The target was a DUF2218 domain-containing protein from Gammaproteobacteria.

Target sequence: MSSQFQALYQSQATLHSEHVVKYLVTLCRHFARKVPATWDETQGQIEFPVGVTTLTVCEKNQTLTFVCQGDREQNVAAQRAVIDSHIDMFSRRESIALEWQATSLA

Starting antibody Fv, with VH and VL each numbered sequentially: VH: QVQLVQSGAEVKKPGASVKVSCKASGYTFTSQSINWMRQAPGQGLEWMGWIASSADQSTYADKFQGRVTFTLDTSISTAYMELSRLRSDDTAVYYCARPTQENPFLWALAIWGQGTLVTVSS VL: DVVMTQSPLSLPVTLGQPASISCRSSQSLVDELGDNYLHWYLQKPGQSPQLLIYEASNRASGVPDRFSGSGSGTDFTLKISRVEAEDVGVYYCMQNFEKPWTFGQGTKLEIK

The two are predicted to dock like this:
Amino acid sequence: MSSQFQALYQSQATLHSEHVVKYLVTLCRHFARKVPATWDETQGQIEFPVGVTTLTVCEKNQTLTFVCQGDREQNVAAQRAVIDSHIDMFSRRESIALEWQATSLA
Amino acid sequence: QVQLVQSGAEVKKPGASVKVSCKASGYTFTSQSINWMRQAPGQGLEWMGWIASSADQSTYADKFQGRVTFTLDTSISTAYMELSRLRSDDTAVYYCARPTQENPFLWALAIWGQGTLVTVSS
Amino acid sequence: DVVMTQSPLSLPVTLGQPASISCRSSQSLVDELGDNYLHWYLQKPGQSPQLLIYEASNRASGVPDRFSGSGSGTDFTLKISRVEAEDVGVYYCMQNFEKPWTFGQGTKLEIK
């Protein structure tokens, strides 16, 4: 059970693509070399040094949703920067730029 | 900046177990994953595995599978490594380490504990 | 397991002269994005390892610019342009491309 003394900030973005399962698996596999990560074809979790990002596929809507969480706004922003950099590289056939919701308290 | 402070040196007999602690101190401890390494006297470094903040997502190097257990007490920001059925060739300095949170693109192990000498002798 | 082979294992150097350490891996450490999962550490006498170079060529914070890393794939080099007394210790390369993560056997740098 997590500590109730930690403020938890989050930011979310959703992308639409027929390739969302591929993006989830490719991203999680890539980061699993460096940091703890678990995934299947519908859900993923990456534990960055600065916080935790979860990934969720909805196949019906062809969406992949990212939720970045951290104990500070700067740690959420850091995760967004890492995700943005990698999704851009892995989606070169599609011009995907994530639009993140404003960071808020979870 | 986060510092990792380990428990003190231990002397054990073959067949015993040892539990080494690694406490994060300093500023803020947002991710609690920890890597464990060891270094036998006069020899190189060996990665033992890591523990994620998600309680059941430890990874152990095959060599240590079945003898090592990593645990984490998130309430006091402390990771533990317990090695059982000790042998004389388990004599080593044991280190905990983690990536820094100061650079989100630096994932190499930048922050190391001071090390814990475990001596196994009959 | 990925085997990391360093050379030389012992490196006596005169103060102020350059030094070069080679690290070779048994398989490629470069990923599909061109990133090399190879890092260099210095362990000074009686100390924990300290990160010098990450991802083959990036200096860690606070590391003097006389240290540089180069290479890609399977062959990597750490260079010190002018060795200083504080550079004494054992240098390790380390890969985190494939588990288990592995280190080279170390290069002991000593002042002649």

Every structure and every effect on binding described here came from computation, not from experiment.

The first candidate combined VH W50L with VH P99V, which hurt predicted binding badly. In CDR-H2, Trp50 had lain against the target's Lys34, Val35 and Pro36, while Pro99 in CDR-H3 rested on target Pro49. The variant could not be placed reliably on the target. Losing the broad indole surface was a plausible cause, although the two replacements could not be separated.

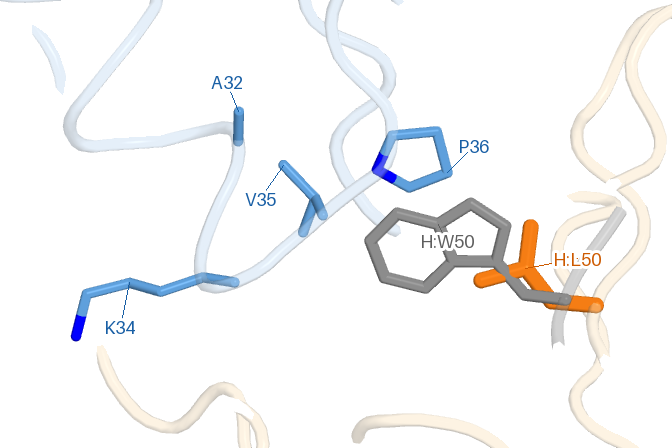
VH W50L near target Lys34, Val35 and Pro36, with the old side chain in gray, the new one in orange and target residues in blue. Throughout, dashed lines are the polar contacts of just the one model drawn; a bond that most other predictions lack is treated as absent in the text.

Predicted affinity went up for the candidate carrying VH W107F and VL L33M. In CDR-H3, Phe107 kept the tryptophan's contacts with target Phe31, Lys34, Val35 and Pro49, and exchanged Val82 for Phe48. In CDR-L1, Met33 retained the leucine's contacts with target His30, Met89 and Phe90 and also reached His86. A smaller ring and a longer, flexible chain may each have fitted these largely nonpolar surfaces better, but neither was tested alone. This became the working design.

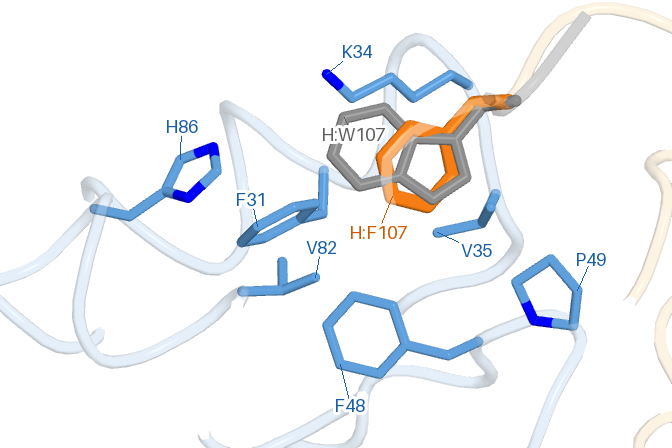
VH W107F among target Phe31, Lys34, Val35, Phe48, Pro49 and Val82.

The VL E55G replacement sharply decreased modelled affinity. Glu55, in CDR-L2, had made no persistent contact with the target, and the variant gave no dependable complex, so direct contacts did not explain the loss. The carboxylate may have complemented nearby target Lys34, or glycine may have loosened the loop.

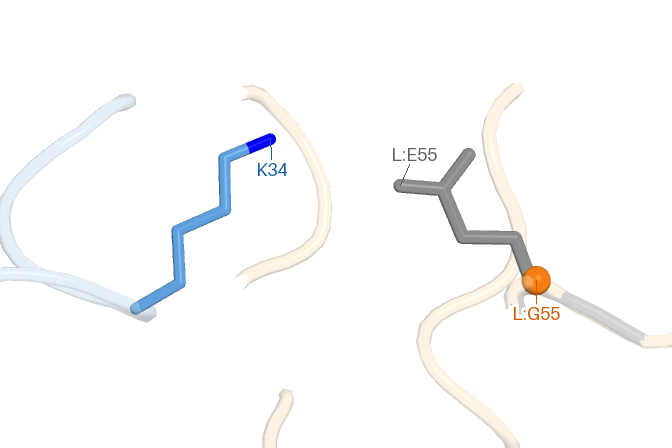
VL E55G laid onto the earlier design's pose, with target Lys34.

With VH Q57E, computed affinity improved. Gln57 in CDR-H2 had leaned on target Thr38, which the glutamate only grazed. The gains appeared along the same loop, where VH Ser54 formed hydrogen bonds to target Gln45 and, through both side chain and backbone, to Glu47. The benefit therefore seemed indirect, perhaps from a resettling of the loop. Glu57 was carried forward.

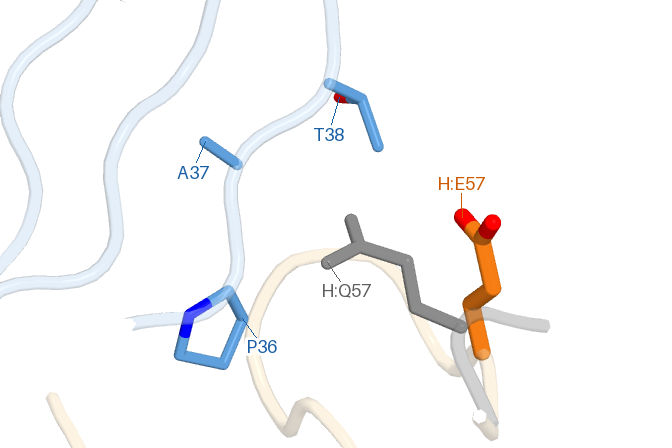
VH Q57E beside target Pro36, Ala37 and Thr38.

Following VH S31Y, the antibody was predicted to bind about as strongly as before. Ser31 in CDR-H1 had hydrogen-bonded to target Glu47 and the backbone of Phe48. Tyrosine instead lay against target Leu8, Gly51 and Val52, while the backbones of VH Gln32 and Ser33 let go of Glu47 and VH Phe29 left target Gln6. New packing apparently just offset the lost interactions, and the working design kept its serine.

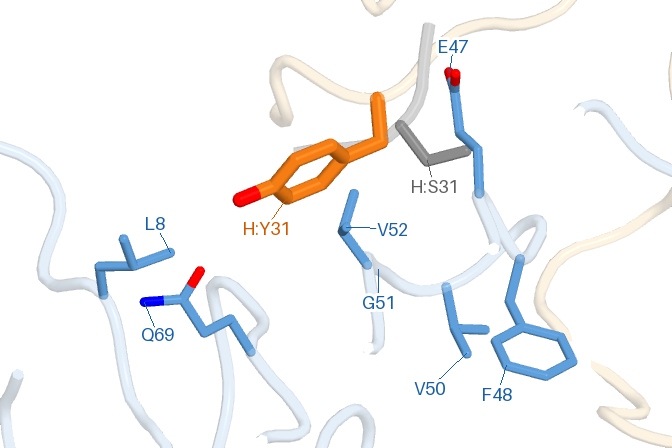
VH S31Y with target Leu8, Glu47, Phe48, Gly51 and Val52.

Pairing VH S54F with VL F97G neither helped nor hurt predicted binding. Phe54 still touched target Val52 but gave up the serine's hydrogen bonds to Gln45 and Glu47. In CDR-L3, Gly97 scarcely met target Arg33, which Phe97 had held through packing and a backbone hydrogen bond. Arg33 instead gained a salt bridge with VL Glu32 and a hydrogen bond with VL Tyr37, possibly compensating. Neither replacement was kept.

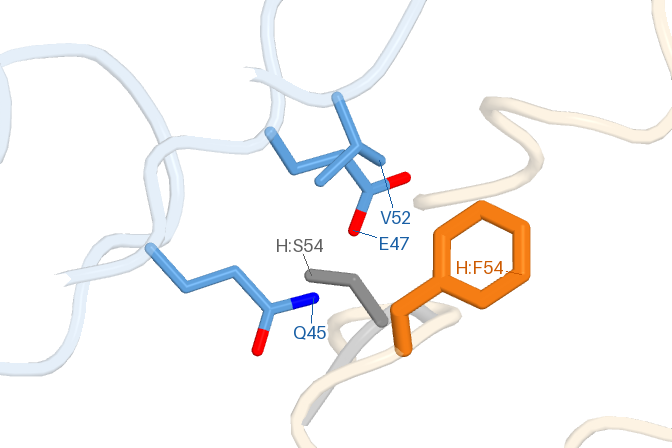
VH S54F near target Gln45, Glu47 and Val52.

Expected affinity went down for the VH S33T candidate. Ser33 in CDR-H1 had sat against target Pro36 and bonded to Glu47 through both its hydroxyl and its backbone. Threonine preserved the packing and the side-chain bond, but the backbone bond disappeared, as did the contact between VH Phe29 and target Gln6. The extra methyl group probably nudged a closely fitted loop out of position, and Ser33 stayed.

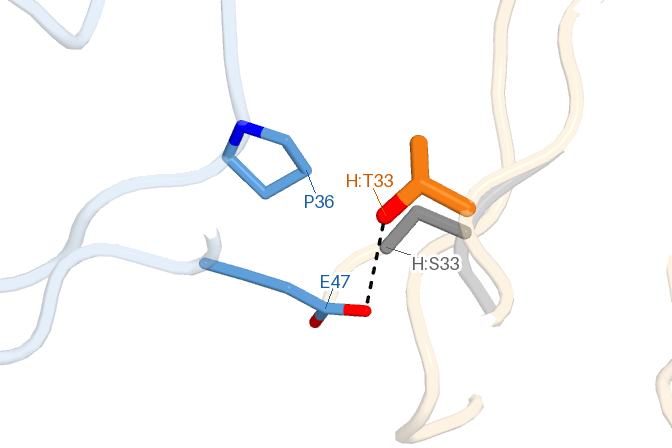
VH S33T with target Pro36 and Glu47.

Next door in CDR-H1, VH Q32K decreased modelled affinity and was set aside. Both glutamine and lysine made a backbone hydrogen bond to target Glu47, so the contacts offered no explanation. Placing a positive charge near that glutamate did not produce a salt bridge.

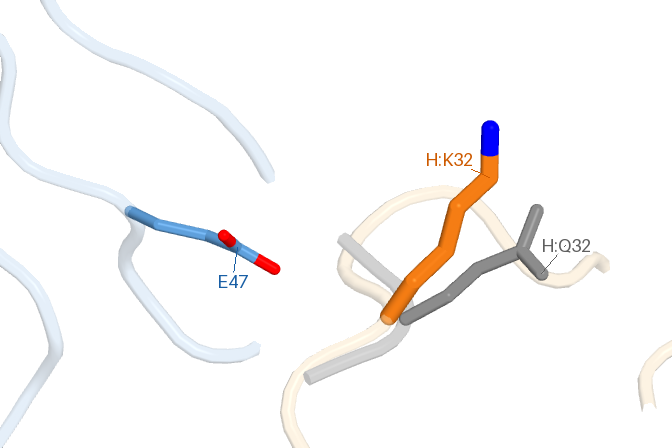
VH Q32K beside target Glu47.

With VH W50Q, computed affinity was compromised. Where tryptophan had covered target Lys34, Val35 and Pro36, glutamine only brushed Pro36. VH Gln32 also lost its bond to target Glu47, and VH Ser54 and Phe107 parted from target Val52 and Phe31, respectively. New salt bridges from VL Asp35 and Glu55 to target Lys34 apparently could not make up for the missing aromatic face. The working design retained Trp50.

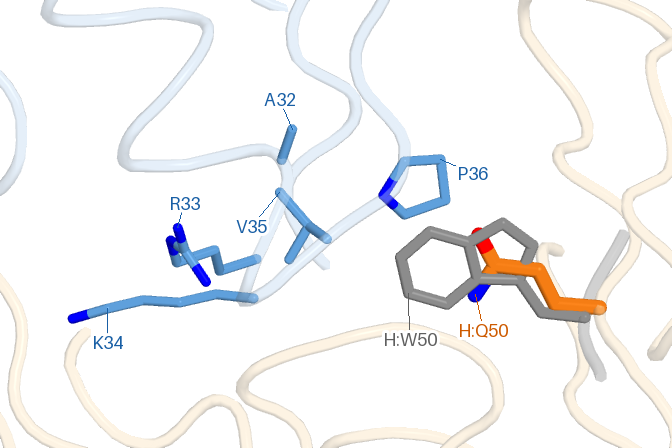
VH W50Q against the target stretch from Ala32 to Pro36.

Following VH R98V and VH Q101T, the antibody was expected to bind far more weakly. Both original CDR-H3 residues had hydrogen-bonded to the backbone of target Pro49, and Gln101 also touched Val50. No trustworthy bound arrangement emerged, and the pair was dropped. Valine has no side-chain donor and threonine has a short reach, so the Pro49 carbonyl may have lost both partners.

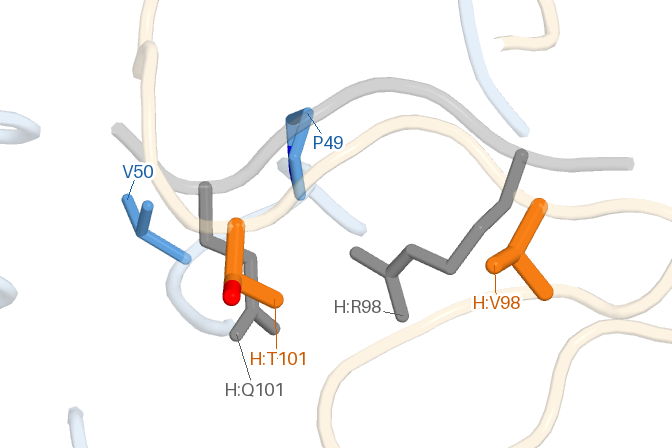
VH R98V and Q101T near target Pro49 and Val50.

A candidate joining VH S33K to VL K99Q greatly hurt predicted binding and was discarded. Ser33 had engaged target Pro36 and Glu47, and Lys99 in CDR-L3 had donated a hydrogen bond to the backbone of target Ala32. The new complex was too uncertain to interpret. Crowding by lysine at VH position 33 would agree with the threonine result, though the VL replacement may also have contributed.

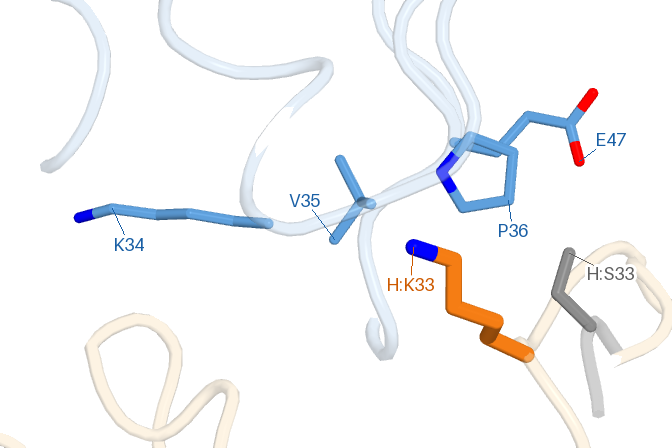
VH S33K with target Lys34, Val35, Pro36 and Glu47.

Predicted affinity fell steeply for VH S33I combined with VL F97W, and neither was adopted. Again the model found no convincing placement. Isoleucine removed the hydroxyl that had bonded to target Glu47 and added branched bulk beside Pro36, while tryptophan enlarged the ring that had rested on target Arg33. Either could have been responsible, but every larger residue tried at VH position 33 had accompanied a loss.

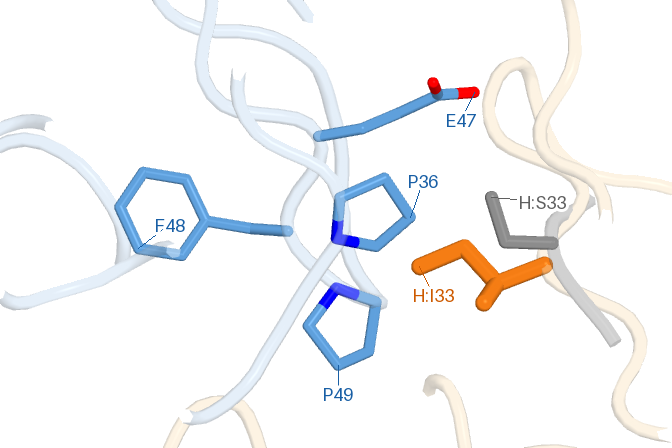
VH S33I near target Pro36, Glu47, Phe48 and Pro49.

Within CDR-H3, VH Q101N together with VH P104F markedly decreased modelled affinity. Asparagine, one methylene shorter than glutamine, lost the bond to the target's Pro49 backbone and only skimmed Pro49, Val50, Arg72 and Asn75. Pro104 had sat on target Ala78, whereas phenylalanine found no lasting partner. CDR-H1 also lost contacts with target Gln6, Glu47 and Phe48, suggesting a disturbance that spread between loops. The working design was unchanged.

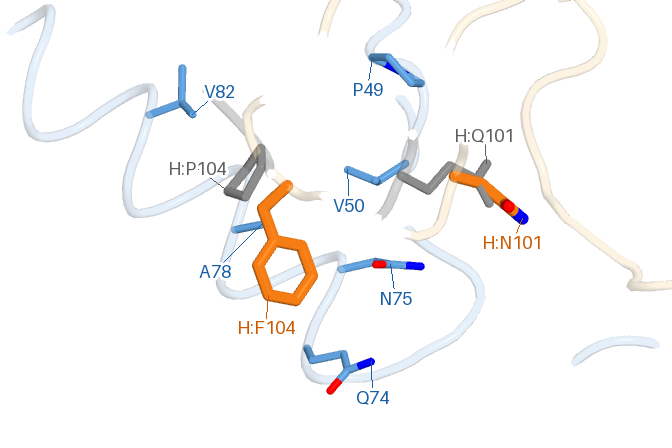
VH Q101N and P104F with target Pro49, Val50, Asn75 and Ala78.

With VL M33D, computed affinity was severely compromised. Methionine had spanned target His30, His86, Met89 and Phe90, but aspartate reached only Met89. VL Asp35 gained a salt bridge to target Lys34, yet VL Trp101 lost its packing there and VH Ser33 lost a hydrogen bond to target Glu47. A short, charged group presumably covered this helical patch poorly and was costly to strip of water. Met33 remained.

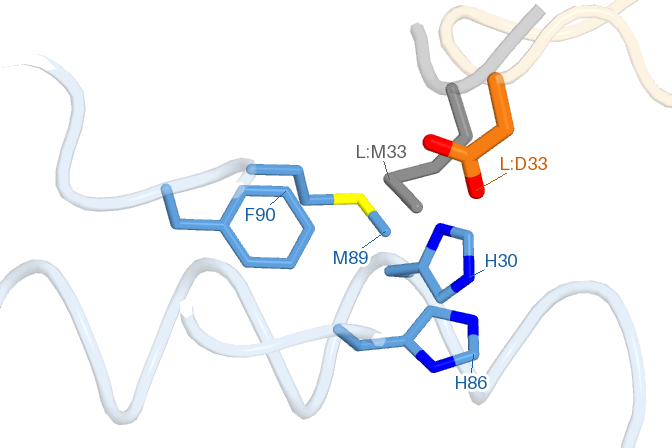
VL M33D facing target His30, His86, Met89 and Phe90.

Following VH P99L and VL M33A, the antibody was predicted to bind more weakly. Leu99 still met target Pro49, as proline had, but Ala33 kept only Met89 from the methionine's patch. VH Ser31, Ser54 and Phe107 also lost contacts with target Phe48, Val52 and Pro49, respectively. The result fitted a need for nonpolar reach at VL position 33, without clearing the leucine of blame. Both were left behind.

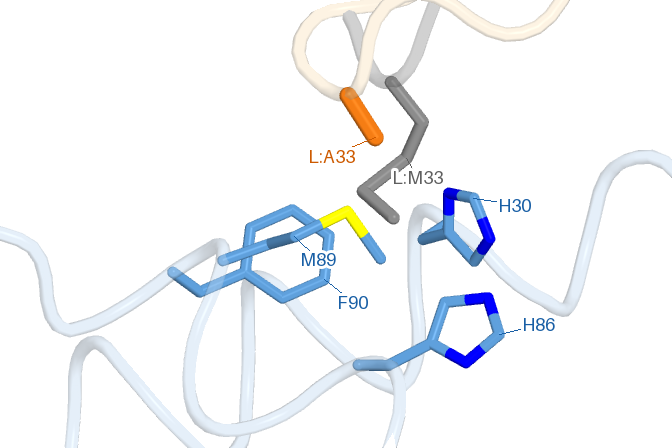
VL M33A with target His30, His86, Met89 and Phe90.

The candidate with VH T30S and VH Q32G helped predicted binding. Position 30 of CDR-H1 made only glancing contacts, as either threonine or serine. Gly32 kept the backbone bond to target Glu47 and added a main-chain to main-chain hydrogen bond with Phe48. VH Ser31 gained a bond to the backbone of target Gly51, and the VH Ala55 backbone picked up Glu47. In exchange, VH Ser31 and Ser33 lost bonds to Glu47, and VH Phe29 left target Gln6. Glycine's conformational freedom may have let the loop pair with the target strand, though its effect was not isolated. Both replacements entered the working design.

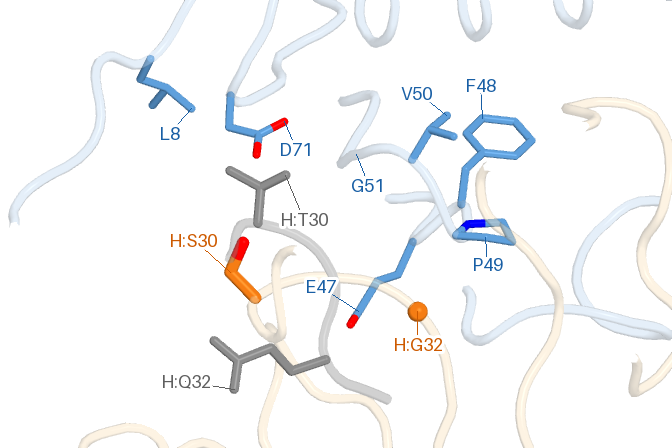
VH T30S and Q32G alongside target Glu47, Phe48, Pro49 and Gly51.

Expected affinity went down for the VH R98Q candidate. Arg98 had hydrogen-bonded to the backbone of target Pro49, whereas glutamine made no consistent contact. VH Gln101 gained packing on Pro49, but VH Thr28 lost its bond to target Asp71 and VH Ser54 its packing on target Glu47. As with the earlier valine, a shorter side chain seemed unable to take over from arginine, and Arg98 was retained.

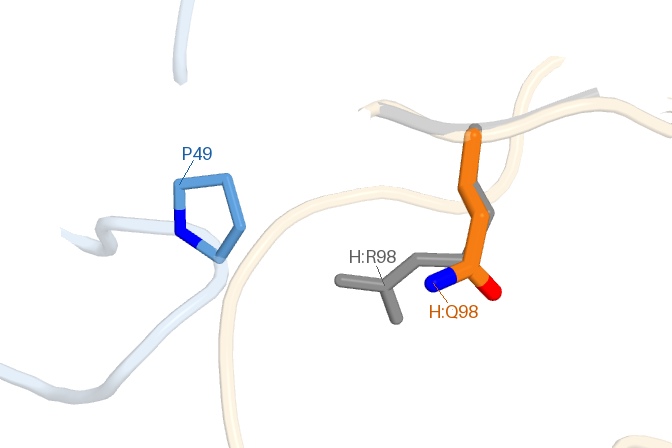
VH R98Q near target Pro49.

The best design overall carried VH T30S, Q32G, Q57E and W107F together with VL L33M. It was predicted to bind far better than the starting antibody, and its interface was modelled with confidence.

Final sequence: VH: QVQLVQSGAEVKKPGASVKVSCKASGYTFSSGSINWMRQAPGQGLEWMGWIASSADESTYADKFQGRVTFTLDTSISTAYMELSRLRSDDTAVYYCARPTQENPFLFALAIWGQGTLVTVSS VL: DVVMTQSPLSLPVTLGQPASISCRSSQSLVDEMGDNYLHWYLQKPGQSPQLLIYEASNRASGVPDRFSGSGSGTDFTLKISRVEAEDVGVYYCMQNFEKPWTFGQGTKLEIK

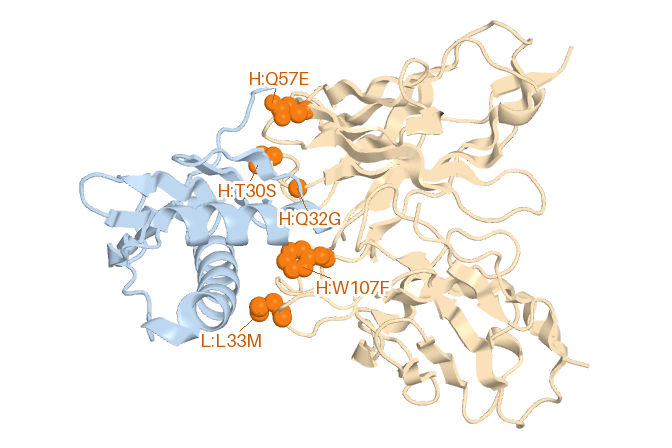
The whole final complex, with the target in pale blue, the binder in pale orange and side chains that differ from the start as orange spheres.

Taken together, the predictions favored a binder that met the target's Glu47 to Gly51 segment with small residues and hydrogen bonds. VH Ser31 and Gly32 engaged the target backbone, while the main chain of VH Gly32, Ser53, Ser54 and Ala55 surrounded Glu47. Serine suited VH position 33 beside target Pro36, and the long donors VH Arg98 and Gln101 reached the Pro49 carbonyl. Glutamate at VH position 57 appeared to help indirectly.

Around that polar center, the models favored a broad aromatic residue at VH position 50, over target Lys34 to Pro36. They also favored, as a pair, VH Phe107 against Lys34, Val35, Phe48 and Pro49, and the long, nonpolar VL Met33 across His30, His86, Met89 and Phe90. VL Glu55 was worth keeping despite its lack of a stable contact.

The predictions argued against added bulk at VH position 33, lysine at VH position 32, smaller side chains at VH positions 50 and 98, and a short, acidic residue at VL position 33. Shortening VH Gln101 or replacing the CDR-H3 prolines also looked unfavorable, although these were tested only in pairs. Candidates that traded serine hydrogen bonds for aromatic packing at VH position 31 or 54 brought no predicted gain.